# Fitting a nanobody to the helices of a peptidoglycan-binding protein

Helices offer a binder an awkward grip, because most of their backbone groups are already hydrogen-bonded to each other. On this peptidoglycan-binding protein from an unclassified Streptomyces, a nanobody faced a largely helical site where small, greasy side chains shared the surface with an arginine and a glutamate. It had to cover the former while accommodating the charges.

Every structure here, and every gain, loss or tie, was computed rather than measured.

Target sequence: MLSVGSRGPDVVDLQQRLQGIGLYTGAADGYFDVSLQTALRRYQTARNIPQEDGAYGPLTRVVLTAETG

Starting nanobody: QVQLVESGGGSVQAGGSLRLSCVASGDTLSIIVMGWFRQAPGKEREGVAALRVSTGRTYYADSVKGRFTVSLDNAKNTVYLQMNSLKPEDTALYYCAALLRGSGPYRPLGNKLYWGQGTQVTVSA

The two are predicted to dock like this:
Amino acid sequence: MLSVGSRGPDVVDLQQRLQGIGLYTGAADGYFDVSLQTALRRYQTARNIPQEDGAYGPLTRVVLTAETG
Amino acid sequence: QVQLVESGGGSVQAGGSLRLSCVASGDTLSIIVMGWFRQAPGKEREGVAALRVSTGRTYYADSVKGRFTVSLDNAKNTVYLQMNSLKPEDTALYYCAALLRGSGPYRPLGNKLYWGQGTQVTVSA
Repeated sequence: MLSVGSRGPDVVDLQQRLQGIGLYTGAADGYFDVSLQTALRRYQTARNIPQEDGAYGPLTRVVLTAETG
Repeated sequence: QVQLVESGGGSVQAGGSLRLSCVASGDTLSIIVMGWFRQAPGKEREGVAALRVSTGRTYYADSVKGRFTVSLDNAKNTVYLQMNSLKPEDTALYYCAALLRGSGPYRPLGNKLYWGQGTQVTVSA
């Protein structure tokens, strides 16, 4: 589960995937900030994902990875 | 819009196998991903397996990798989940889901995930 304050290569991968679909415009710097949280919430709402609100967990990960992969 | 109807759930002893099916109807030409998700009692829903329709590429949760296989029959608009070496912790309501491509110019917000009603899988020790 990644959320605000998380750091590392898994955050870079998330940032790059959301950049690729046009929902994240910040840097892919490996830091999970509020702007990334906002982009992730928009993704989850747009995709009718019923949980993980602004956090990157096992539900959102499978959806985003399959969509962008 | 798409409708998804799951079948194939049931009760099985640990070590057994089940095959789930999900038939899609409606706007099936817009489907870009089909996948399987599950929700165990008292837990949040999690991804199990997914398949990207255009490439056939598959994705699996670590907990099921090597035991479960997702596949697609495009002619029947049916996605399958073959579940082998079942464990009690696989007990859950299994949902089929389809991600549909949006039609508008702002695709980032247009794609939508649709859910089936679920089929129960119970694995006893």

Numbering runs sequentially along each chain, without an antibody scheme. Each round mutated the current lead and was compared with it.

## CDR1 and CDR3 around the target's Ala66 and Arg47

The first round tried Val33→Arg in CDR1, where the valine rested against the target's Ala66. The variant came out far behind in the prediction, with no reliable placement on the target. A long, charged side chain was probably hard to house against an alanine methyl group.

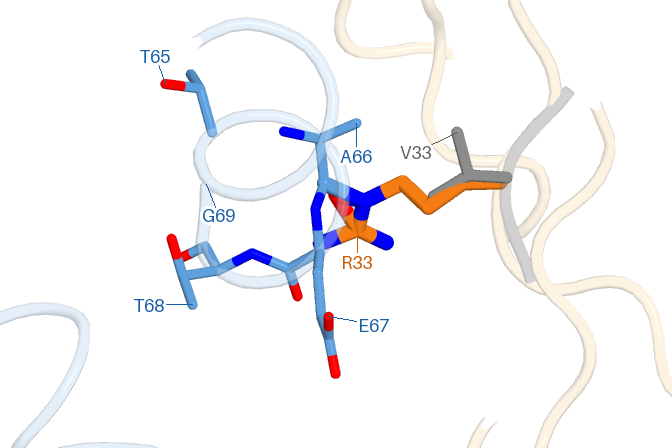
Val33→Arg beside target residues Thr65 to Gly69, with the old side chain gray, the new one orange and the target's residues blue. In every panel, a dashed line is a polar contact in that particular model; the text follows the consensus of the predictions, so the two can differ.

Next came Val33→Leu + Asn111→Arg + Lys112→Tyr. In CDR3, Asn111 had hydrogen-bonded to the target's Arg47 and Glu67, while Lys112 only grazed Ala46 and Arg47. This combination also fell far behind. Leu33 still met Ala66, Tyr112 bonded to the target's Asn48, and Arg111 formed a salt bridge with Glu67. However, Arg111 also brought positive charge close to Arg47, and the binder's Phe37 lost the target's Val62. Repulsion may have contributed, though no single mutation could be blamed.

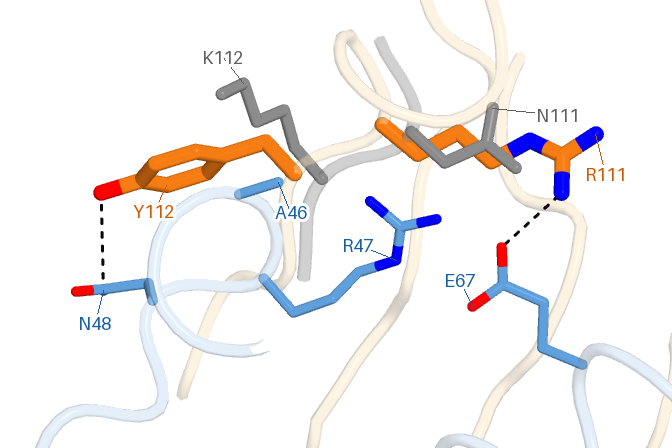
Asn111→Arg + Lys112→Tyr with the target's Ala46, Arg47, Asn48 and Glu67.

## CDR2 along the target's last helix

Tyr59→Val replaced an aromatic ring that lay across the target's Thr65, Ala66 and Gly69. The prediction put it ahead, making it the current lead. Val59 kept Thr65 and Ala66 and picked up Val62. Elsewhere, the binder's Arg45, Arg57 and Leu113 settled against the target's Leu59, Gly69 and Ile49, respectively. The compact side chain may have let the surfaces seat more closely.

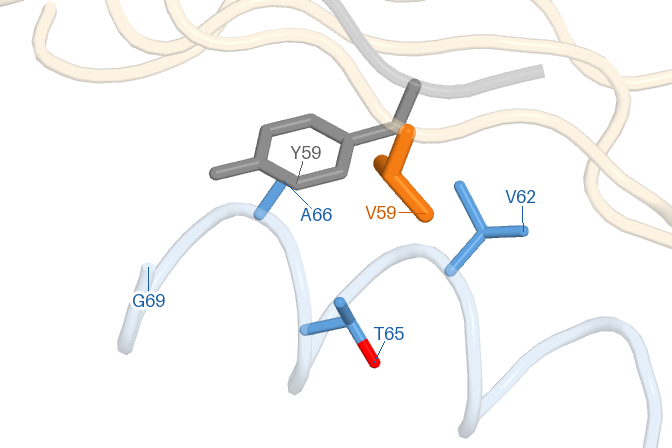
Tyr59→Val with the target's Val62, Thr65, Ala66 and Gly69.

## CDR3 and the rest of the contact face

The binder's Pro108 touched the target's Ile21 and made a backbone hydrogen bond to Arg47. With Pro108→Tyr, the prediction stayed about level, so proline remained. Tyrosine kept both interactions, suggesting that this position had room for a ring but little use for one.

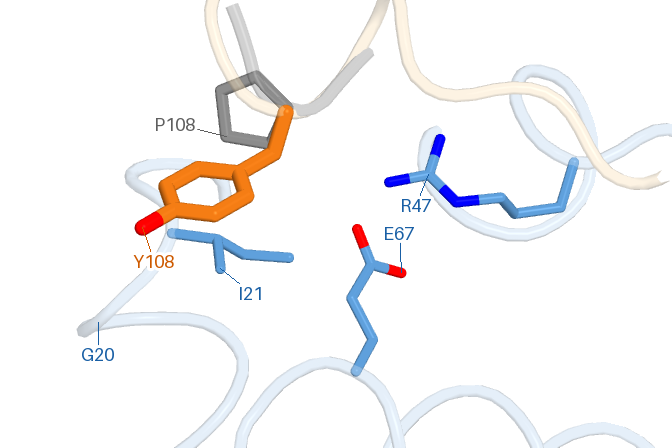
Pro108→Tyr with the target's Gly20, Ile21, Arg47 and Glu67.

Leu113→Phe enlarged a CDR3 side chain that leaned on the target's Ile49. It landed far behind the current lead. The ring contacted Arg47 and Val63 instead, and the binder's Arg45 left the target's Leu59. A broad, rigid group may have been too bulky here.

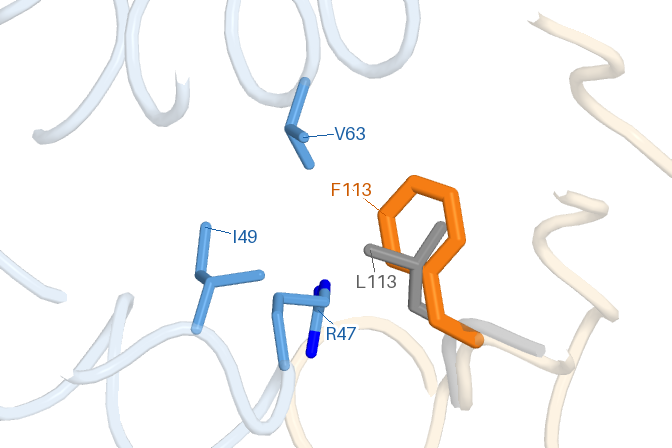
Leu113→Phe among the target's Arg47, Ile49 and Val63.

In CDR2, Ala50 just brushed the target's Val62 and Ala66. Ala50→Arg came out far behind and yielded no trustworthy complex. The light contact probably did not mean there was space to spare, especially for a charge facing nonpolar residues.

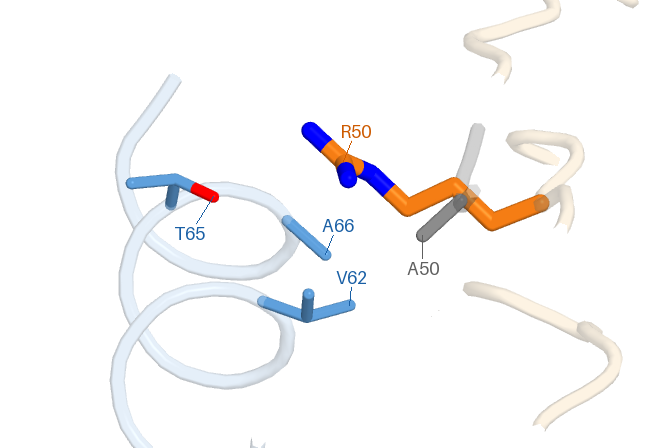
Ala50→Arg near the target's Val62, Thr65 and Ala66.

The following round tested Leu109→Phe, at a CDR3 leucine that spanned the target's Leu23, Arg42 and Ala46. The prediction placed it behind. Phenylalanine retained only Leu23, and the binder's Arg45 and Leu113 lost their packing too. Leucine's flexible, branched shape seemed to follow this surface better than a flat ring.

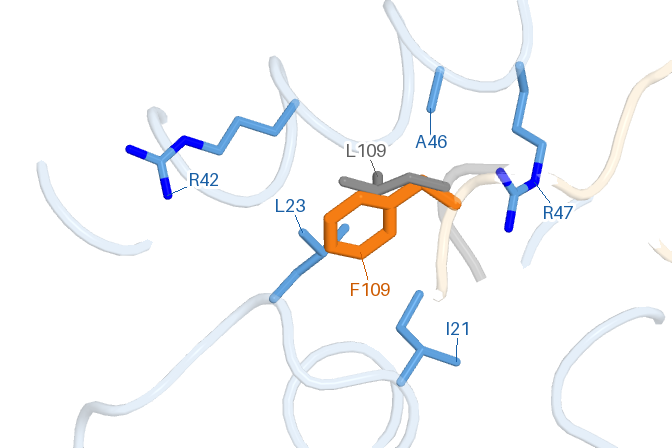
Leu109→Phe with the target's Ile21, Leu23, Arg42, Ala46 and Arg47.

Arg57→Ser + Val59→Tyr + Pro108→Leu changed residues touching, in turn, the target's Gly69, its Val62–Thr65–Ala66 patch, and Ile21 and Arg47. Together they came out behind. Ser57 made no lasting contact, Tyr59 gave up Val62, and Leu108 preserved proline's interactions. The loss agreed with the earlier preference for Val59, although the shortened side chain at 57 could also have mattered.

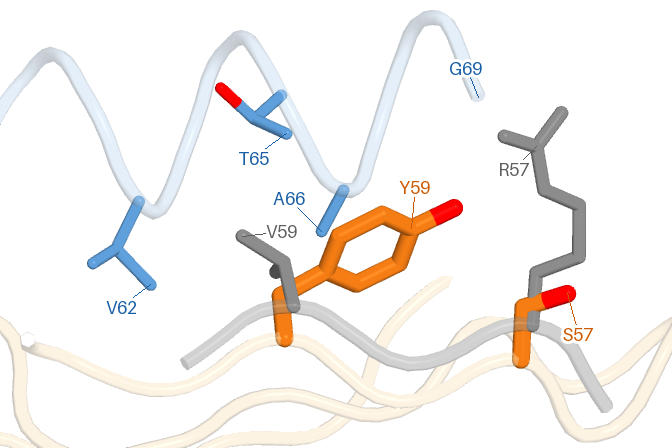
Val59→Tyr + Arg57→Ser with the target's Val62, Thr65, Ala66 and Gly69.

## The residues around the target's Glu67

Leu99→Ala trimmed a CDR3 side chain that lay against the target's Glu67. The design dropped far behind, and its position on the target became uncertain. Glutamate has a hydrocarbon stem beneath its charge, and alanine was probably too short to cover it or to support the surrounding loop.

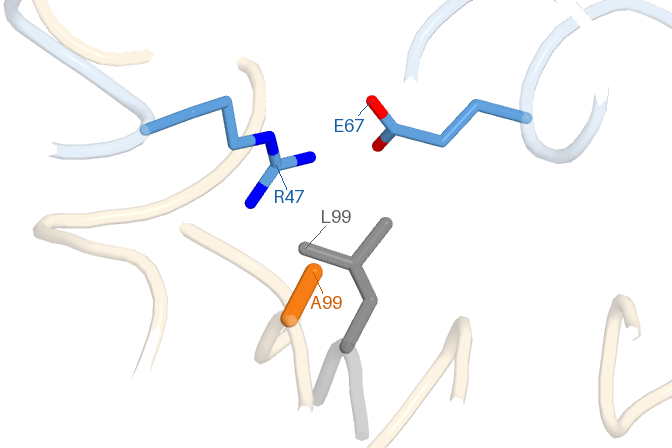
Leu99→Ala near the target's Arg47 and Glu67.

Leu99→Ile + Leu109→Val + Asn111→Tyr altered the contact with Glu67, the one with Leu23, Arg42 and Ala46, and the hydrogen bonds to Arg47 and Glu67. This set finished far behind in the prediction. Without a credible bound structure, the effects of reshaping the leucines and removing the asparagine's amide could not be separated.

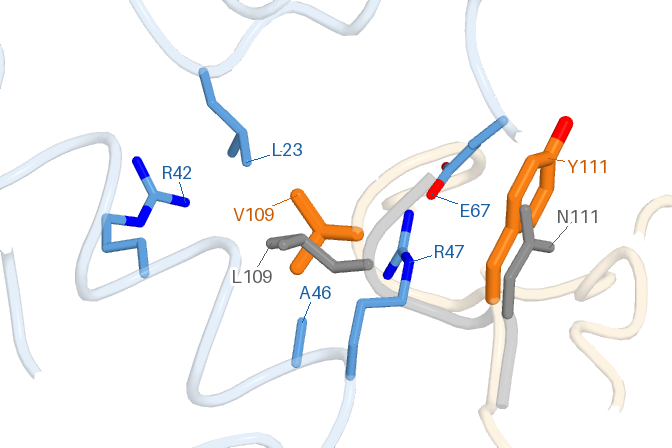
Leu109→Val + Asn111→Tyr with the target's Leu23, Arg42, Ala46, Arg47 and Glu67.

Val33→Leu was then tried alone, at the valine facing the target's Ala66. It came out behind. Leucine reached Glu67 as well as Ala66, but the binder's Arg45 lost the target's Leu59. Taken with the arginine result, this suggested a tight spot where extra length disturbed the fit.

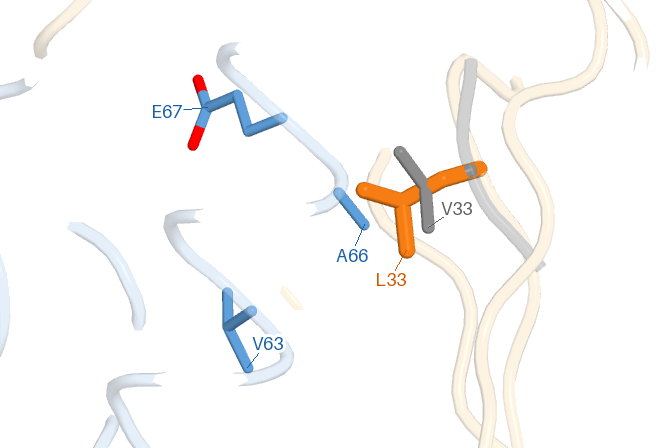
Val33→Leu with the target's Val63, Ala66 and Glu67.

Another round combined Arg52→Lys + Leu99→Met + Pro108→Thr. Arg52 in CDR2 had bonded to the backbone of the target's Ala66 and Glu67, Leu99 had touched Glu67, and Pro108 had met Ile21 and Arg47. The trio moved ahead in the prediction and became the current lead.

Lys52 bonded to the backbone of Glu67 and Gly69, Met99 reached both Arg47 and Glu67, and Thr108 added a hydrogen bond to the backbone of Ile21. The exposed carbonyls at a helix end suit a positive group such as lysine's, and flexible methionine can lie along the stems of charged residues. Either could have helped, but the gain belonged to the set.

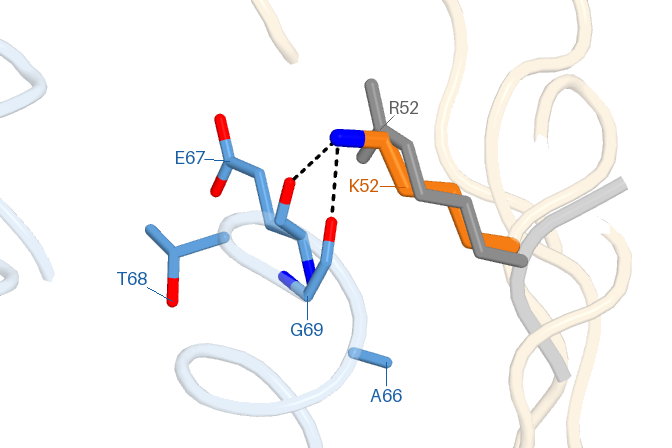
Arg52→Lys beside the target's Ala66, Glu67, Thr68 and Gly69.

Lys52→Ser + Met99→Arg + Asn111→Tyr then replaced a group of residues that all contacted the target's Glu67, with Lys52 also holding Gly69 and the others Arg47. The variant trailed far behind, and no dependable arrangement emerged. Serine may have lacked reach, arginine may have repelled Arg47, or tyrosine may have crowded the site.

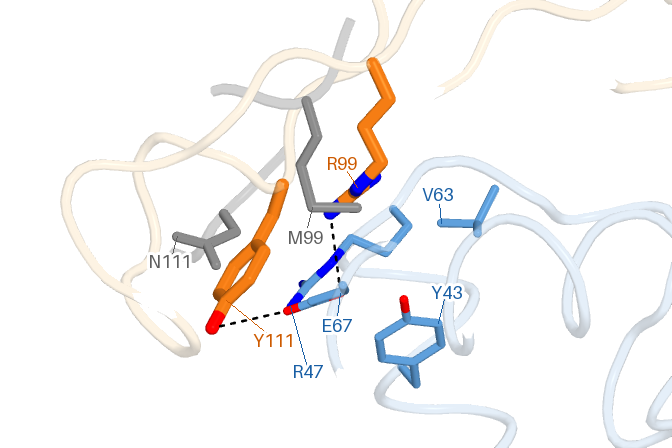
Met99→Arg + Asn111→Tyr with the target's Tyr43, Arg47, Val63 and Glu67.

## CDR3 around the target's Arg47

In the current lead, Leu113 touched the target's Val63 and shared a backbone hydrogen bond with Arg47. Leu113→Ile came out ahead and was carried forward. Isoleucine nestled against both residues, and the binder's Lys52 gained packing against Gly69, although that backbone bond, framework contacts with the target's Gln51 and Met99's contact with Arg47 disappeared. Phenylalanine had touched the same partners as isoleucine and fared badly, so size and shape probably made the difference.

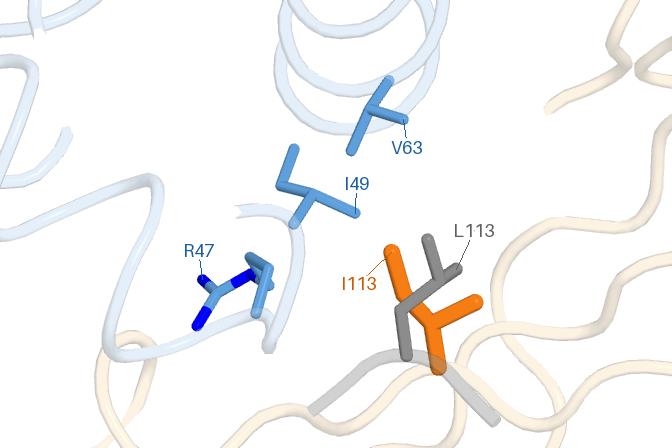
Leu113→Ile among the target's Arg47, Ile49 and Val63.

Thr108→Pro restored the original residue where threonine now kept only its backbone bond to the target's Arg47. The prediction was essentially a tie, and threonine stayed. Proline kept the bond and regained Ile21, while the binder's Leu109 picked up Ala46. This hinted that threonine had not driven the earlier trio's gain.

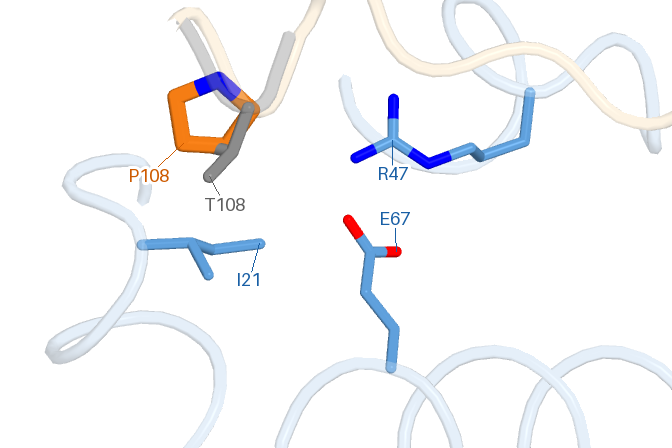
Thr108→Pro with the target's Ile21, Arg47 and Glu67.

Thr108→Asp put a negative charge on that same Arg47-bonded residue, and it came out behind. The backbone bond survived, so the contacts did not explain the loss. Aspartate formed no salt bridge and may have been uncomfortable near the target's nonpolar Ile21 or acidic Glu67.

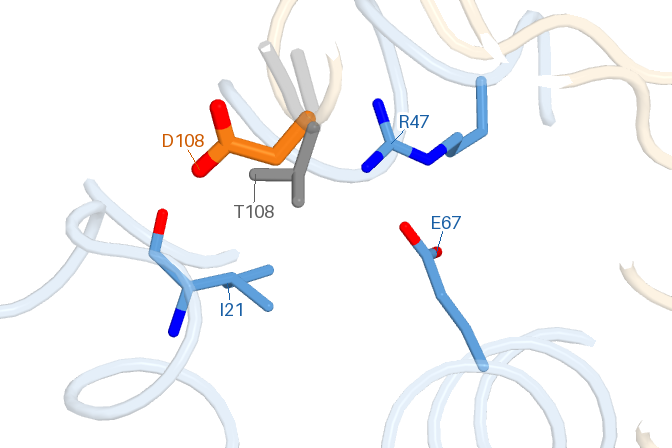
Thr108→Asp with the target's Ile21, Arg47 and Glu67.

Met99→Tyr + Thr108→Gln + Asn111→Asp changed the methionine against the target's Glu67, the threonine bonded to Arg47 and the asparagine linking both. The prediction left it far behind. The nanobody adopted a different pose, with Tyr99 bonded to Arg47's backbone and touching Val63, while Gln108 and Asp111 had no stable partners. Ring bulk or an acid near Glu67 might have displaced the loop, but neither was tested alone.

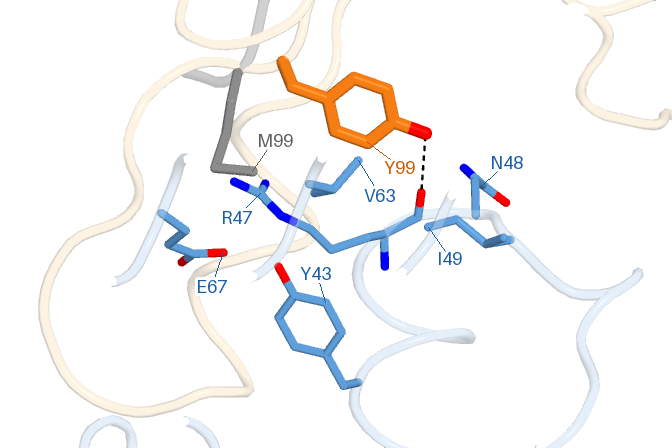
Met99→Tyr with the target's Tyr43, Arg47, Asn48, Ile49, Val63 and Glu67.

## The whole interface

The best design carried Arg52→Lys + Tyr59→Val + Leu99→Met + Pro108→Thr + Leu113→Ile. It came out far ahead of the start in the prediction, with a confidently modelled interface.

Final nanobody: QVQLVESGGGSVQAGGSLRLSCVASGDTLSIIVMGWFRQAPGKEREGVAALKVSTGRTVYADSVKGRFTVSLDNAKNTVYLQMNSLKPEDTALYYCAAMLRGSGPYRTLGNKIYWGQGTQVTVSA

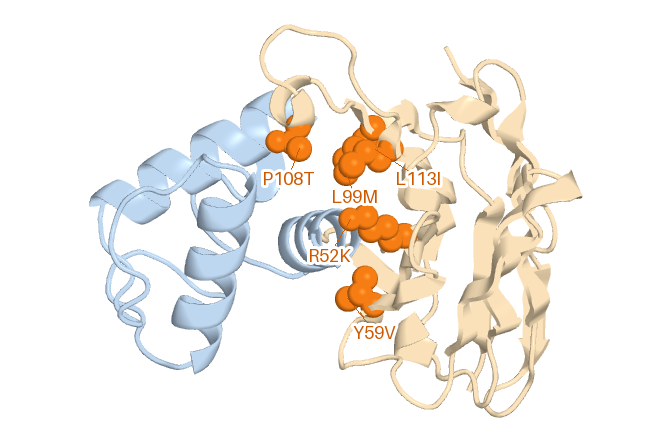
The final complex, with the target pale blue, the binder pale orange and the side chains that differ from the start as orange spheres.

## What this target wants

Along the target's last helix, the predictions favored compact nonpolar side chains: Val33 and Val59 against Ala66, with Ala50 left small. The binder's Lys52 and Arg57 met the end of that helix. In the framework, which was never mutated, Phe37 covered the target's Leu59, Val62 and Val63, and Gly47 made a backbone bond with Pro58.

Around the target's Arg47 and Glu67, the predictions favored a long, flexible, nonpolar residue at binder position 99, leucine at 109 and isoleucine at 113. Asn111 bridged the two charges with a neutral amide, and every variant replacing it fell far behind, though always alongside other mutations. Position 108 bonded through its backbone and tolerated proline, threonine or tyrosine.

The changes to avoid, by these predictions, were arginine at 33 or 50, extra length at 33, phenylalanine at 109 or 113, alanine at 99 and aspartate at 108.